# Mutating a nanobody against a bacterial peptidase A2 domain protein

Our target was a bacterial protein containing a peptidase A2 domain. The site ran along the strands and loop from Lys75 to Ile84, and took in helical Phe108 and the chain's end, Phe124 to Glu126.

Target sequence: MQFIEHDGLIFIPITLGYNSKSYQVTDCILDTGSAGTIIDVDLIGFNPKIPGILKRLHGIGGHQDVVAQQVDFIKIENCRLENILVEFGDLKNSYGIKGILGTNLLRFMNFYLNFNQREIEFFFNE

Starting nanobody: QVQLVESGGGLVQAGGSLRLSCAASGSISNIFQMGWYRQAPGKQRELVAAILEGNARMYADSVKGRFTLSRDNAKNTVYLQMNSLKPEDTAVYYCNVKIRDSYWGQGTQVTVSS

Backbone model:
Amino acid sequence: MQFIEHDGLIFIPITLGYNSKSYQVTDCILDTGSAGTIIDVDLIGFNPKIPGILKRLHGIGGHQDVVAQQVDFIKIENCRLENILVEFGDLKNSYGIKGILGTNLLRFMNFYLNFNQREIEFFFNE
Amino acid sequence: QVQLVESGGGLVQAGGSLRLSCAASGSISNIFQMGWYRQAPGKQRELVAAILEGNARMYADSVKGRFTLSRDNAKNTVYLQMNSLKPEDTAVYYCNVKIRDSYWGQGTQVTVSS
């Protein structure tokens, strides 16, 4: 698939299945330095009745409270991942970033980055 | 090291169902991934479904809603329930187990007639 590079960040689209609805999240960064996958809570109809874990994430600029919930699925290209925890938090001040794809998700994939062609290929065949 | 026993392939009419099984034995501690790949003639081998570490599951989009992967942890066995089969599902289905290395079964033929 094509990716967008902006300010040294790699943006790719995903599909999020949450609370029986499907959402296209187009501005997700690929972030091997993040342990968790974070989605802007304002993109979805957050349902507090779904079991969740309140967490405090720490970064250079302070802290961020999130609620981790299991989502219905995450889809990247032709592969659908189920039983994945996603952290929902406020990303409105994150330079247009609407999601952060961290290693809790990326560890199950192999992928190849081609910066010359701005392509990423995900390999599920191994 | 690791032994895989596959069963359940065969010939079925379109719209029918099959259930594949793959039992793993031997040095099977710390299984990272266990599941099924398939290869049709003239095509590359592709993922069908896998159970991952932490109970995450991965499915090819082409089998969404038709195939269901399940596991019996006591037997280290995965099952692939294949419903609403189509001629396009015709392939050799391979069991795969990943620990540190990747282990493959011999393959089981699934043929779906129109």
């Amino acid at each position: 698939m094509q990716f967008i590079e902006h300010d040294g960040l790699i943006f790719i689209p995903i599909t999020l299945g949450y609370n029986s609805k499907s959402y296209q999240v187009t501005d997700c960064i690929l972030d091997t330095g993040s342990a968790g996958t974070i989605i802007d809570v304002d993109l979805i109809g957050f349902n507090p009745k779904i079991p969740g874990i309140l967490k405090r994430l720490h970064g250079i600029g302070g802290h961020q409270d999130v609620v981790a919930q299991q989502v219905d699925f995450i889809k990247i290209e032709n592969c659908r991942l189920e039983n994945i925890l996603v952290e929902f938090g406020d990303l409105k001040n994150s330079y247009g970033i609407k999601g952060i794809l961290g290693t809790n998700l990326l560890r199950f994939m192999n992928f190849y980055l081609n910066f010359n062609q701005r392509e990423i290929e995900f390999f599920f065949n191994e | 090291q690791v032994q895989l026993v596959e069963s359940g392939g065969g010939l079925v009419q379109a719209g029918g169902s099959l259930r594949l099984s793959c039992a793993a034995s031997g040095s099977i501690s710390n299984i990272f991934q266990m599941g099924w790949y398939r290869q049709a003639p003239g095509k590359q081998r592709e993922l069908v479904a896998a159970i991952l570490e932490g109970n995450a599951r991965m499915y090819a989009d082409s089998v969404k809603g038709r195939f269901t992967l399940s596991r019996d942890n006591a037997k280290n066995t995965v099952y692939l329930q294949m419903n609403s089969l189509k001629p396009e599902d015709t392939a050799v289905y391979y069991c795969n187990v990943k620990i540190r290395d990747s282990y493959w079964g011999q393959g089981t033929q699934v043929t779906v007639s129109s």

Every structure here was modelled, and every effect on binding came from a computed interface score rather than an experiment. Numbering is sequential along each chain, not by an antibody scheme. A script chose each round's mutations and applied them to the best design so far, the incumbent. The starting nanobody had no reliable pose.

## Round 1: F32N

With F32N, the score was essentially unchanged. This CDR1 mutation traded an aromatic ring for a small amide, which found no lasting contact with the target. The starting design stayed.

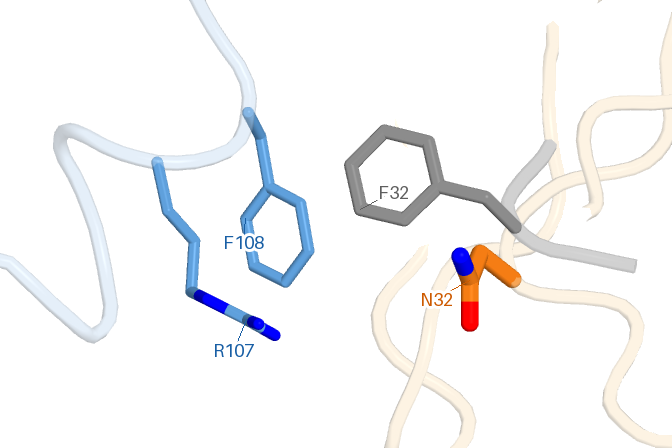
F32N with target Arg107 and Phe108, showing the old side chain in gray, the new in orange and the target's residues in blue. Only one of the repeated predictions is pictured each time, with dashes for its possible hydrogen bonds; the text counts only contacts that most of the models share.

## Round 2: F32H, Q33K, N55D, A56I

Together, F32H, Q33K, N55D and A56I were superior by the score and became the incumbent. A pose emerged: in CDR2, Asp55 hydrogen-bonded to target Asn83, and Ile56 rested against target Ile84 and Phe108. In CDR1, Lys33 grazed target Glu126, while His32 held no stable contact. Isoleucine plausibly suited that hydrophobic patch, but no mutation could be credited alone.

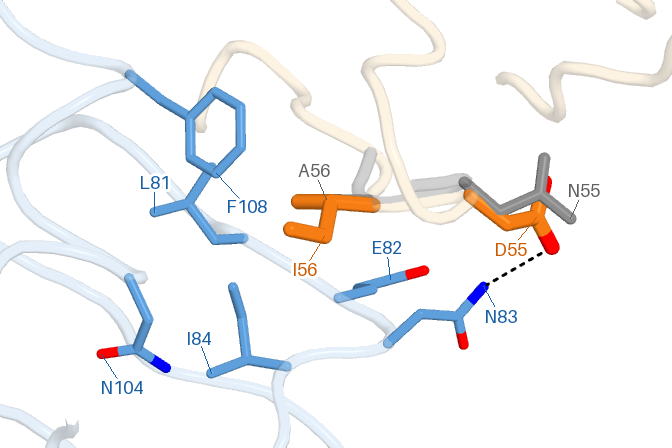
A56I and N55D with target Asn83, Ile84 and Phe108.

## Round 3: K33N, K98R

The pair K33N and K98R scored as inferior and was dropped. Both lysines, in CDR1 and CDR3, had brushed target Glu126, and neither replacement kept that touch. Losing positive charge near the acid may have mattered, although binder Met58 gained packing against target Cys79.

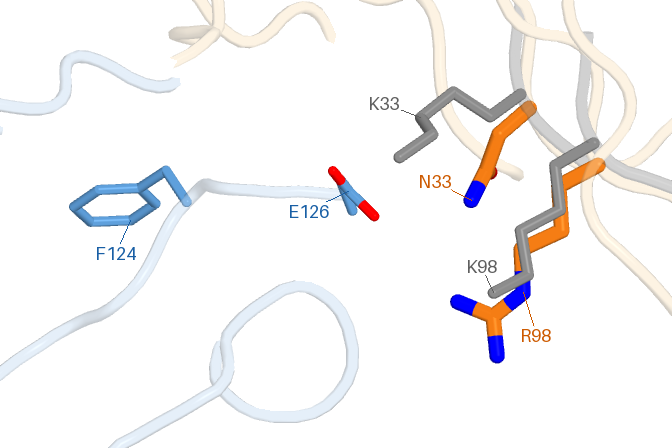
K33N and K98R with target Phe124 and Glu126.

## Round 4: I56N, R57L

I56N with R57L was far inferior by the score, and we kept the incumbent. Binder Ile56 had packed against target Ile84 and Phe108, and Arg57 had paired backbones with target Glu82; now no dependable pose remained. A polar amide was probably a poor match for the hydrophobic patch.

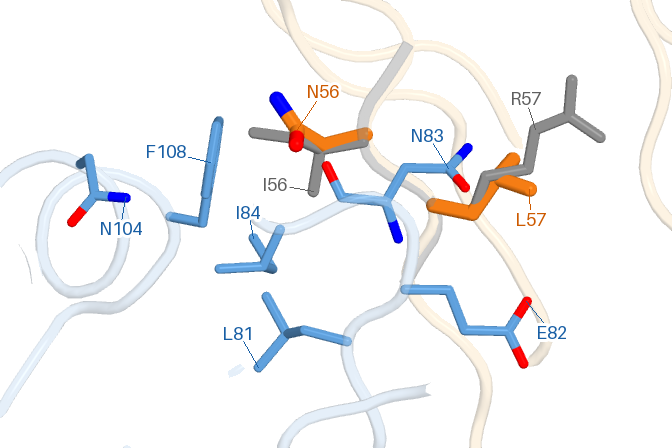
I56N and R57L with target Glu82, Ile84 and Phe108.

## Round 5: I56F

On its own, I56F proved far inferior and was discarded. The pose again became uncertain. Phenylalanine is hydrophobic too, so its size or shape presumably did not suit the space beside target Ile84 and Phe108.

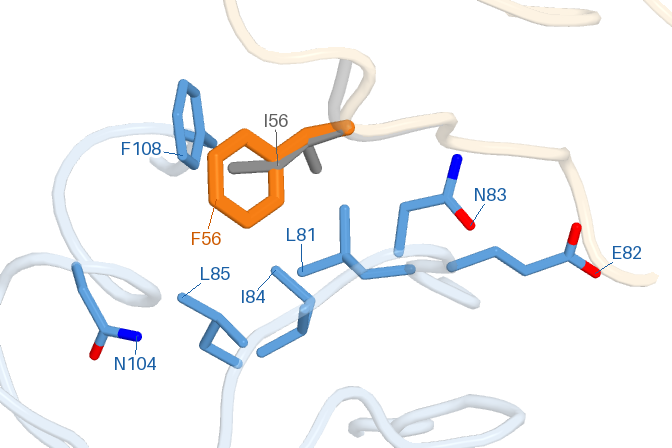
I56F, with the variant laid onto the earlier design's pose, near target Ile84 and Phe108.

## Round 6: E53V, Y59H, K98R, S102H

The score rated E53V, Y59H, K98R and S102H far inferior, so none survived. In CDR2, Tyr59 had paired backbones with target Arg80 and leaned on Glu82. Binder Glu53 had only skimmed target Phe108, as Lys98 and Ser102 had Glu126. With no trustworthy pose left, we could not divide the blame.

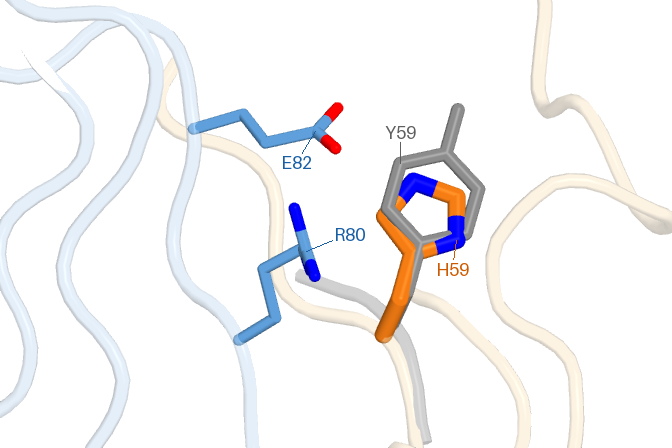
Y59H with target Arg80 and Glu82.

## Round 7: D55R, I56V

Combining D55R and I56V gave an inferior score, and the incumbent stood. Binder Arg55 kept the backbone hydrogen bond to target Asn83 but lost aspartate's side-chain bond. Val56 still reached target Ile84 and Phe108, with one carbon fewer. Either loss could have contributed.

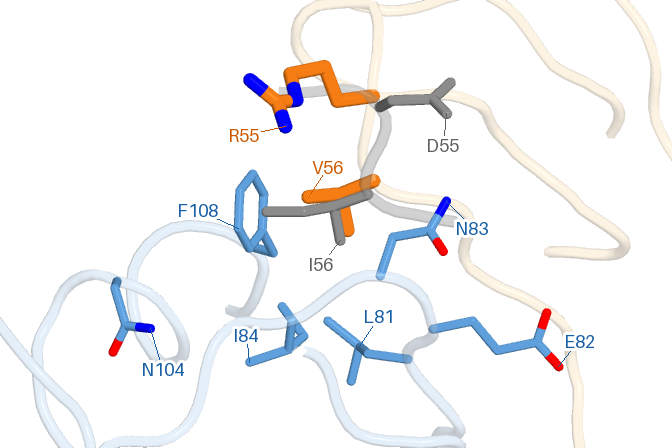
I56V and D55R with target Asn83, Ile84 and Phe108.

## Round 8: R57H, S102G

R57H and S102G came out inferior and were set aside. Binder Arg57 had bonded to target Glu82 through its backbone, and Ser102 had lightly touched Glu126. The variant could not be placed with confidence, and those contacts did not explain why.

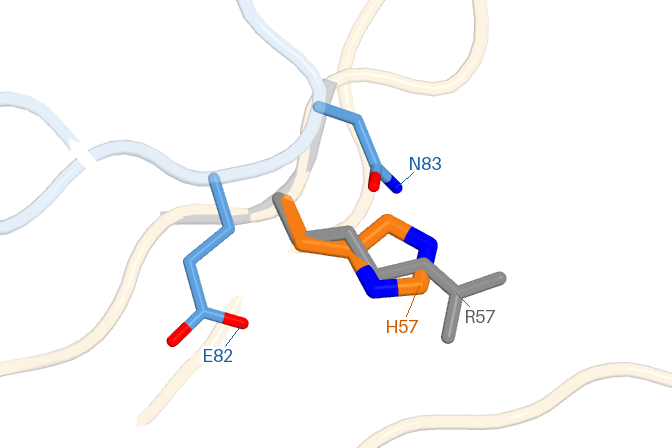
R57H with target Glu82 and Asn83.

## Round 9: I28L, R57L

I28L with R57L was superior by the score and took over. Leu28 in CDR1, like its predecessor, made no persistent contact. Leu57 preserved the backbone bond with target Glu82, which needs no particular side chain. Binder Met58 gained packing on target Cys79, while Asp55 lost its side-chain bond to Asn83. Since Leu57 was tolerated here, Asn56 became the likelier culprit in round 4.

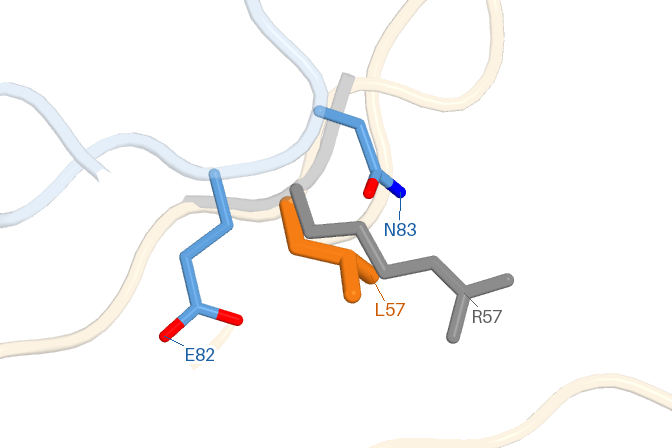
R57L with target Glu82 and Asn83.

## Round 10: Y59R

The single mutation Y59R scored as superior, giving a new incumbent. Arginine kept the backbone pairing with target Arg80 and replaced tyrosine's packing on Glu82 with a salt bridge, the likely source of the gain.

The neighbors shifted too. Framework Asp61 and Ser62 gained backbone hydrogen bonds to target Asn78. Meanwhile, binder Lys33 lost a bond to target Asn125, Ile56 left Phe108, and Met58 left Cys79.

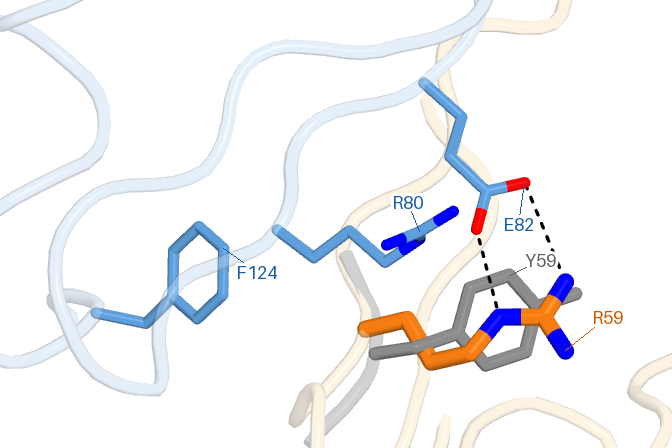
Y59R with target Arg80, Glu82 and Phe124.

## Round 11: K33Q, I56A

Restoring two starting residues, K33Q and I56A, was far inferior by the score, and both were rejected. Binder Lys33 had only grazed target Asn125 and Glu126, and Ile56 the stretch from Leu81 to Asn83, yet the pose lost its definition. The charge, the hydrophobic bulk or both apparently mattered more than those light contacts suggested.

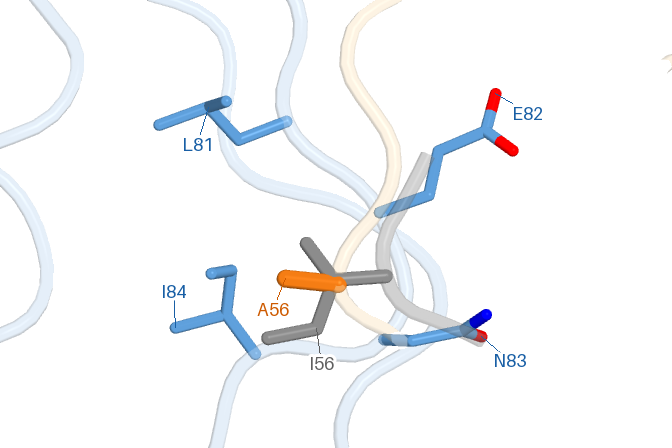
I56A with target Leu81, Glu82, Asn83 and Ile84.

## Round 12: L57Y, M58I

A far inferior score followed L57Y and M58I, leaving the incumbent in place. Both positions kept their partners: target Glu82 for Tyr57, and Leu81 and Phe124 for Ile58. Binder Lys33 and Ile56 even gained contacts. But binder Arg59 and Asp61 lost their backbone pairing with target Arg80 and Asn78, and Asp61 came away from Lys75. The bulkier or branched side chain may have pried that end loose.

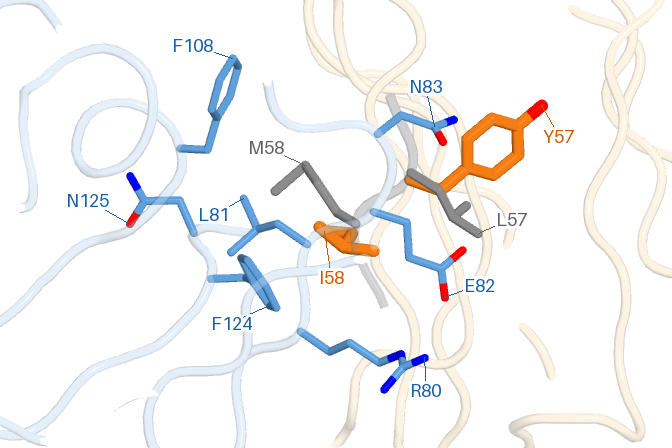
M58I and L57Y with target Leu81, Glu82 and Phe124.

## Round 13: H32F

By the score, H32F was far inferior, so histidine stayed. Binder His32 had held no stable contact, whereas Phe32 packed against target Arg107 and Phe108, and binder Glu53 gained a salt bridge to Arg107. However, framework Asp61 and Ser62 lost backbone bonds to target Asn78, and Tyr37 its packing on Glu126. The ring perhaps drew the nanobody toward the helix at the expense of better contacts.

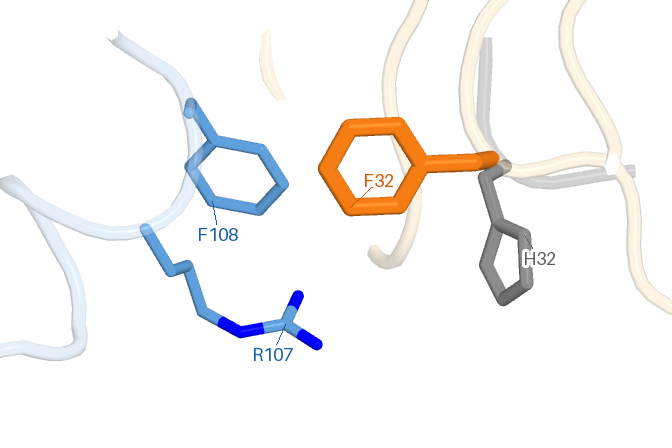
H32F, with the old binder laid onto the new pose, near target Arg107 and Phe108.

## Round 14: K33R, L57H

K33R and L57H made a design superior by the score, and it became the incumbent. Where lysine had merely brushed the target, Arg33 hydrogen-bonded to the Asn125 backbone and packed against Glu126, plausibly helped by its longer reach. His57 kept leucine's backbone bond and packing with target Glu82. Binder Ile56 and Arg59 added packing on target Leu81 and Arg80, respectively. The contacts pointed toward Arg33, but it was not tested alone.

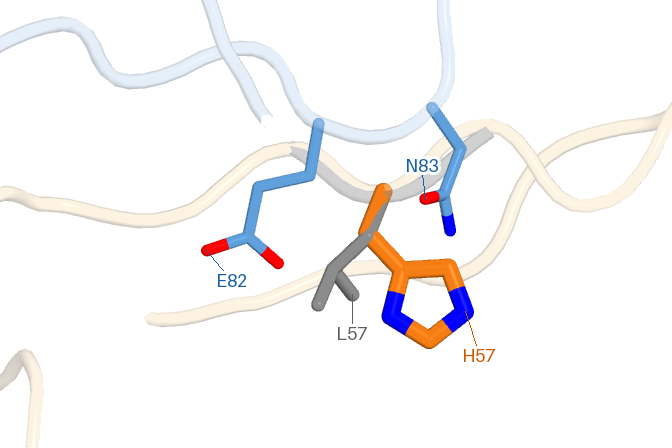
L57H with target Glu82 and Asn83.

## Round 15: H32F, R59Y

H32F paired with R59Y scored as inferior and was not kept. Binder Phe32 again met target Arg107 and Phe108, while Arg33 and Tyr37 lost their packing on Glu126. Tyr59 retained the backbone pairing with target Arg80 but gave up the Glu82 salt bridge. Both changes agreed with the earlier single-mutation comparisons.

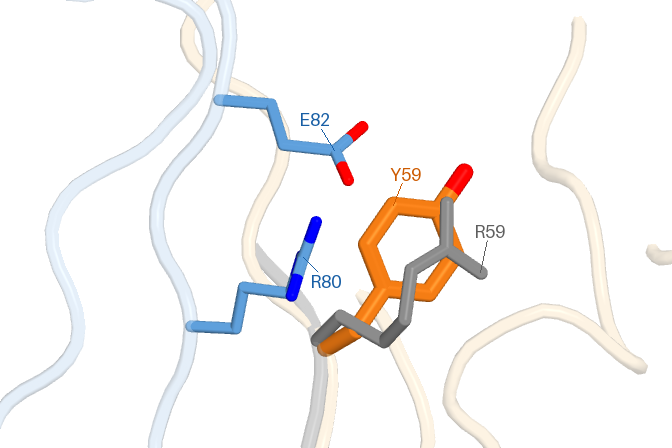
R59Y with target Arg80 and Glu82.

## Round 16: L52I, H57R

L52I and H57R left the score about level, and the incumbent remained. In CDR2, Ile52 packed against target Phe108 as leucine had. Arg57 kept the backbone bond with target Glu82, though not histidine's packing.

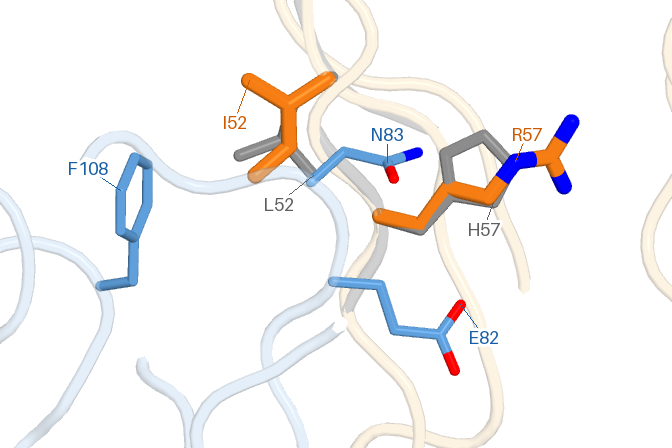
H57R and L52I with target Glu82, Asn83 and Phe108.

## What this target wants

The best design came from round 14. It carried I28L, F32H, Q33R, N55D, A56I, R57H and Y59R, was far superior to the start by the score, and had a confidently predicted interface.

Final nanobody: QVQLVESGGGLVQAGGSLRLSCAASGSLSNIHRMGWYRQAPGKQRELVAAILEGDIHMRADSVKGRFTLSRDNAKNTVYLQMNSLKPEDTAVYYCNVKIRDSYWGQGTQVTVSS

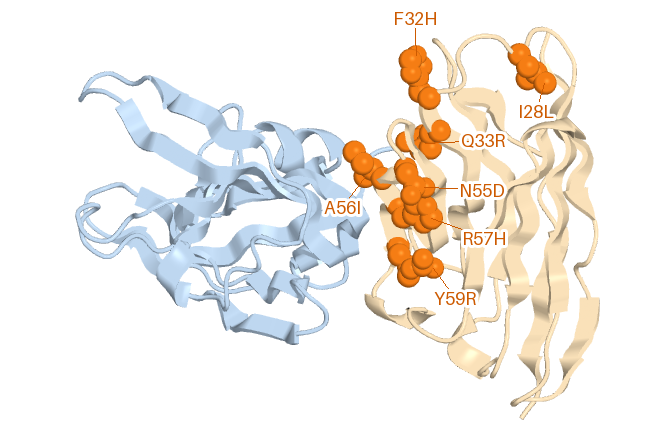
The whole final complex, with the target pale blue, the binder pale orange and side chains that differ from the start as orange spheres.

The predictions favored a strand-like pairing of binder residues 57, 59 and 61 with the backbone of target Glu82, Arg80 and Asn78. Position 57 accepted histidine, leucine or arginine, depending on context. Charges complemented that pairing: binder Arg59 against target Glu82, and framework Asp61 against Lys75 and Arg80.

Alongside, the models favored medium-sized hydrophobic side chains: binder Ile56 against target Leu81 and Ile84, Leu52 or Ile52 against Phe108, and Met58 and Leu47 against Phe124. At the target's tail, they favored positive and aromatic residues, with binder Arg33, Tyr37, Arg45 and Trp104 gathered around Glu126.

They disfavored phenylalanine in place of the binder's His32 or Ile56 and, less certainly, a smaller or polar residue at 56, an uncharged one at 33, and Tyr57 combined with Ile58. Above all, they argued against gaining new contacts at the cost of the backbone bonds along the target's strand and loop.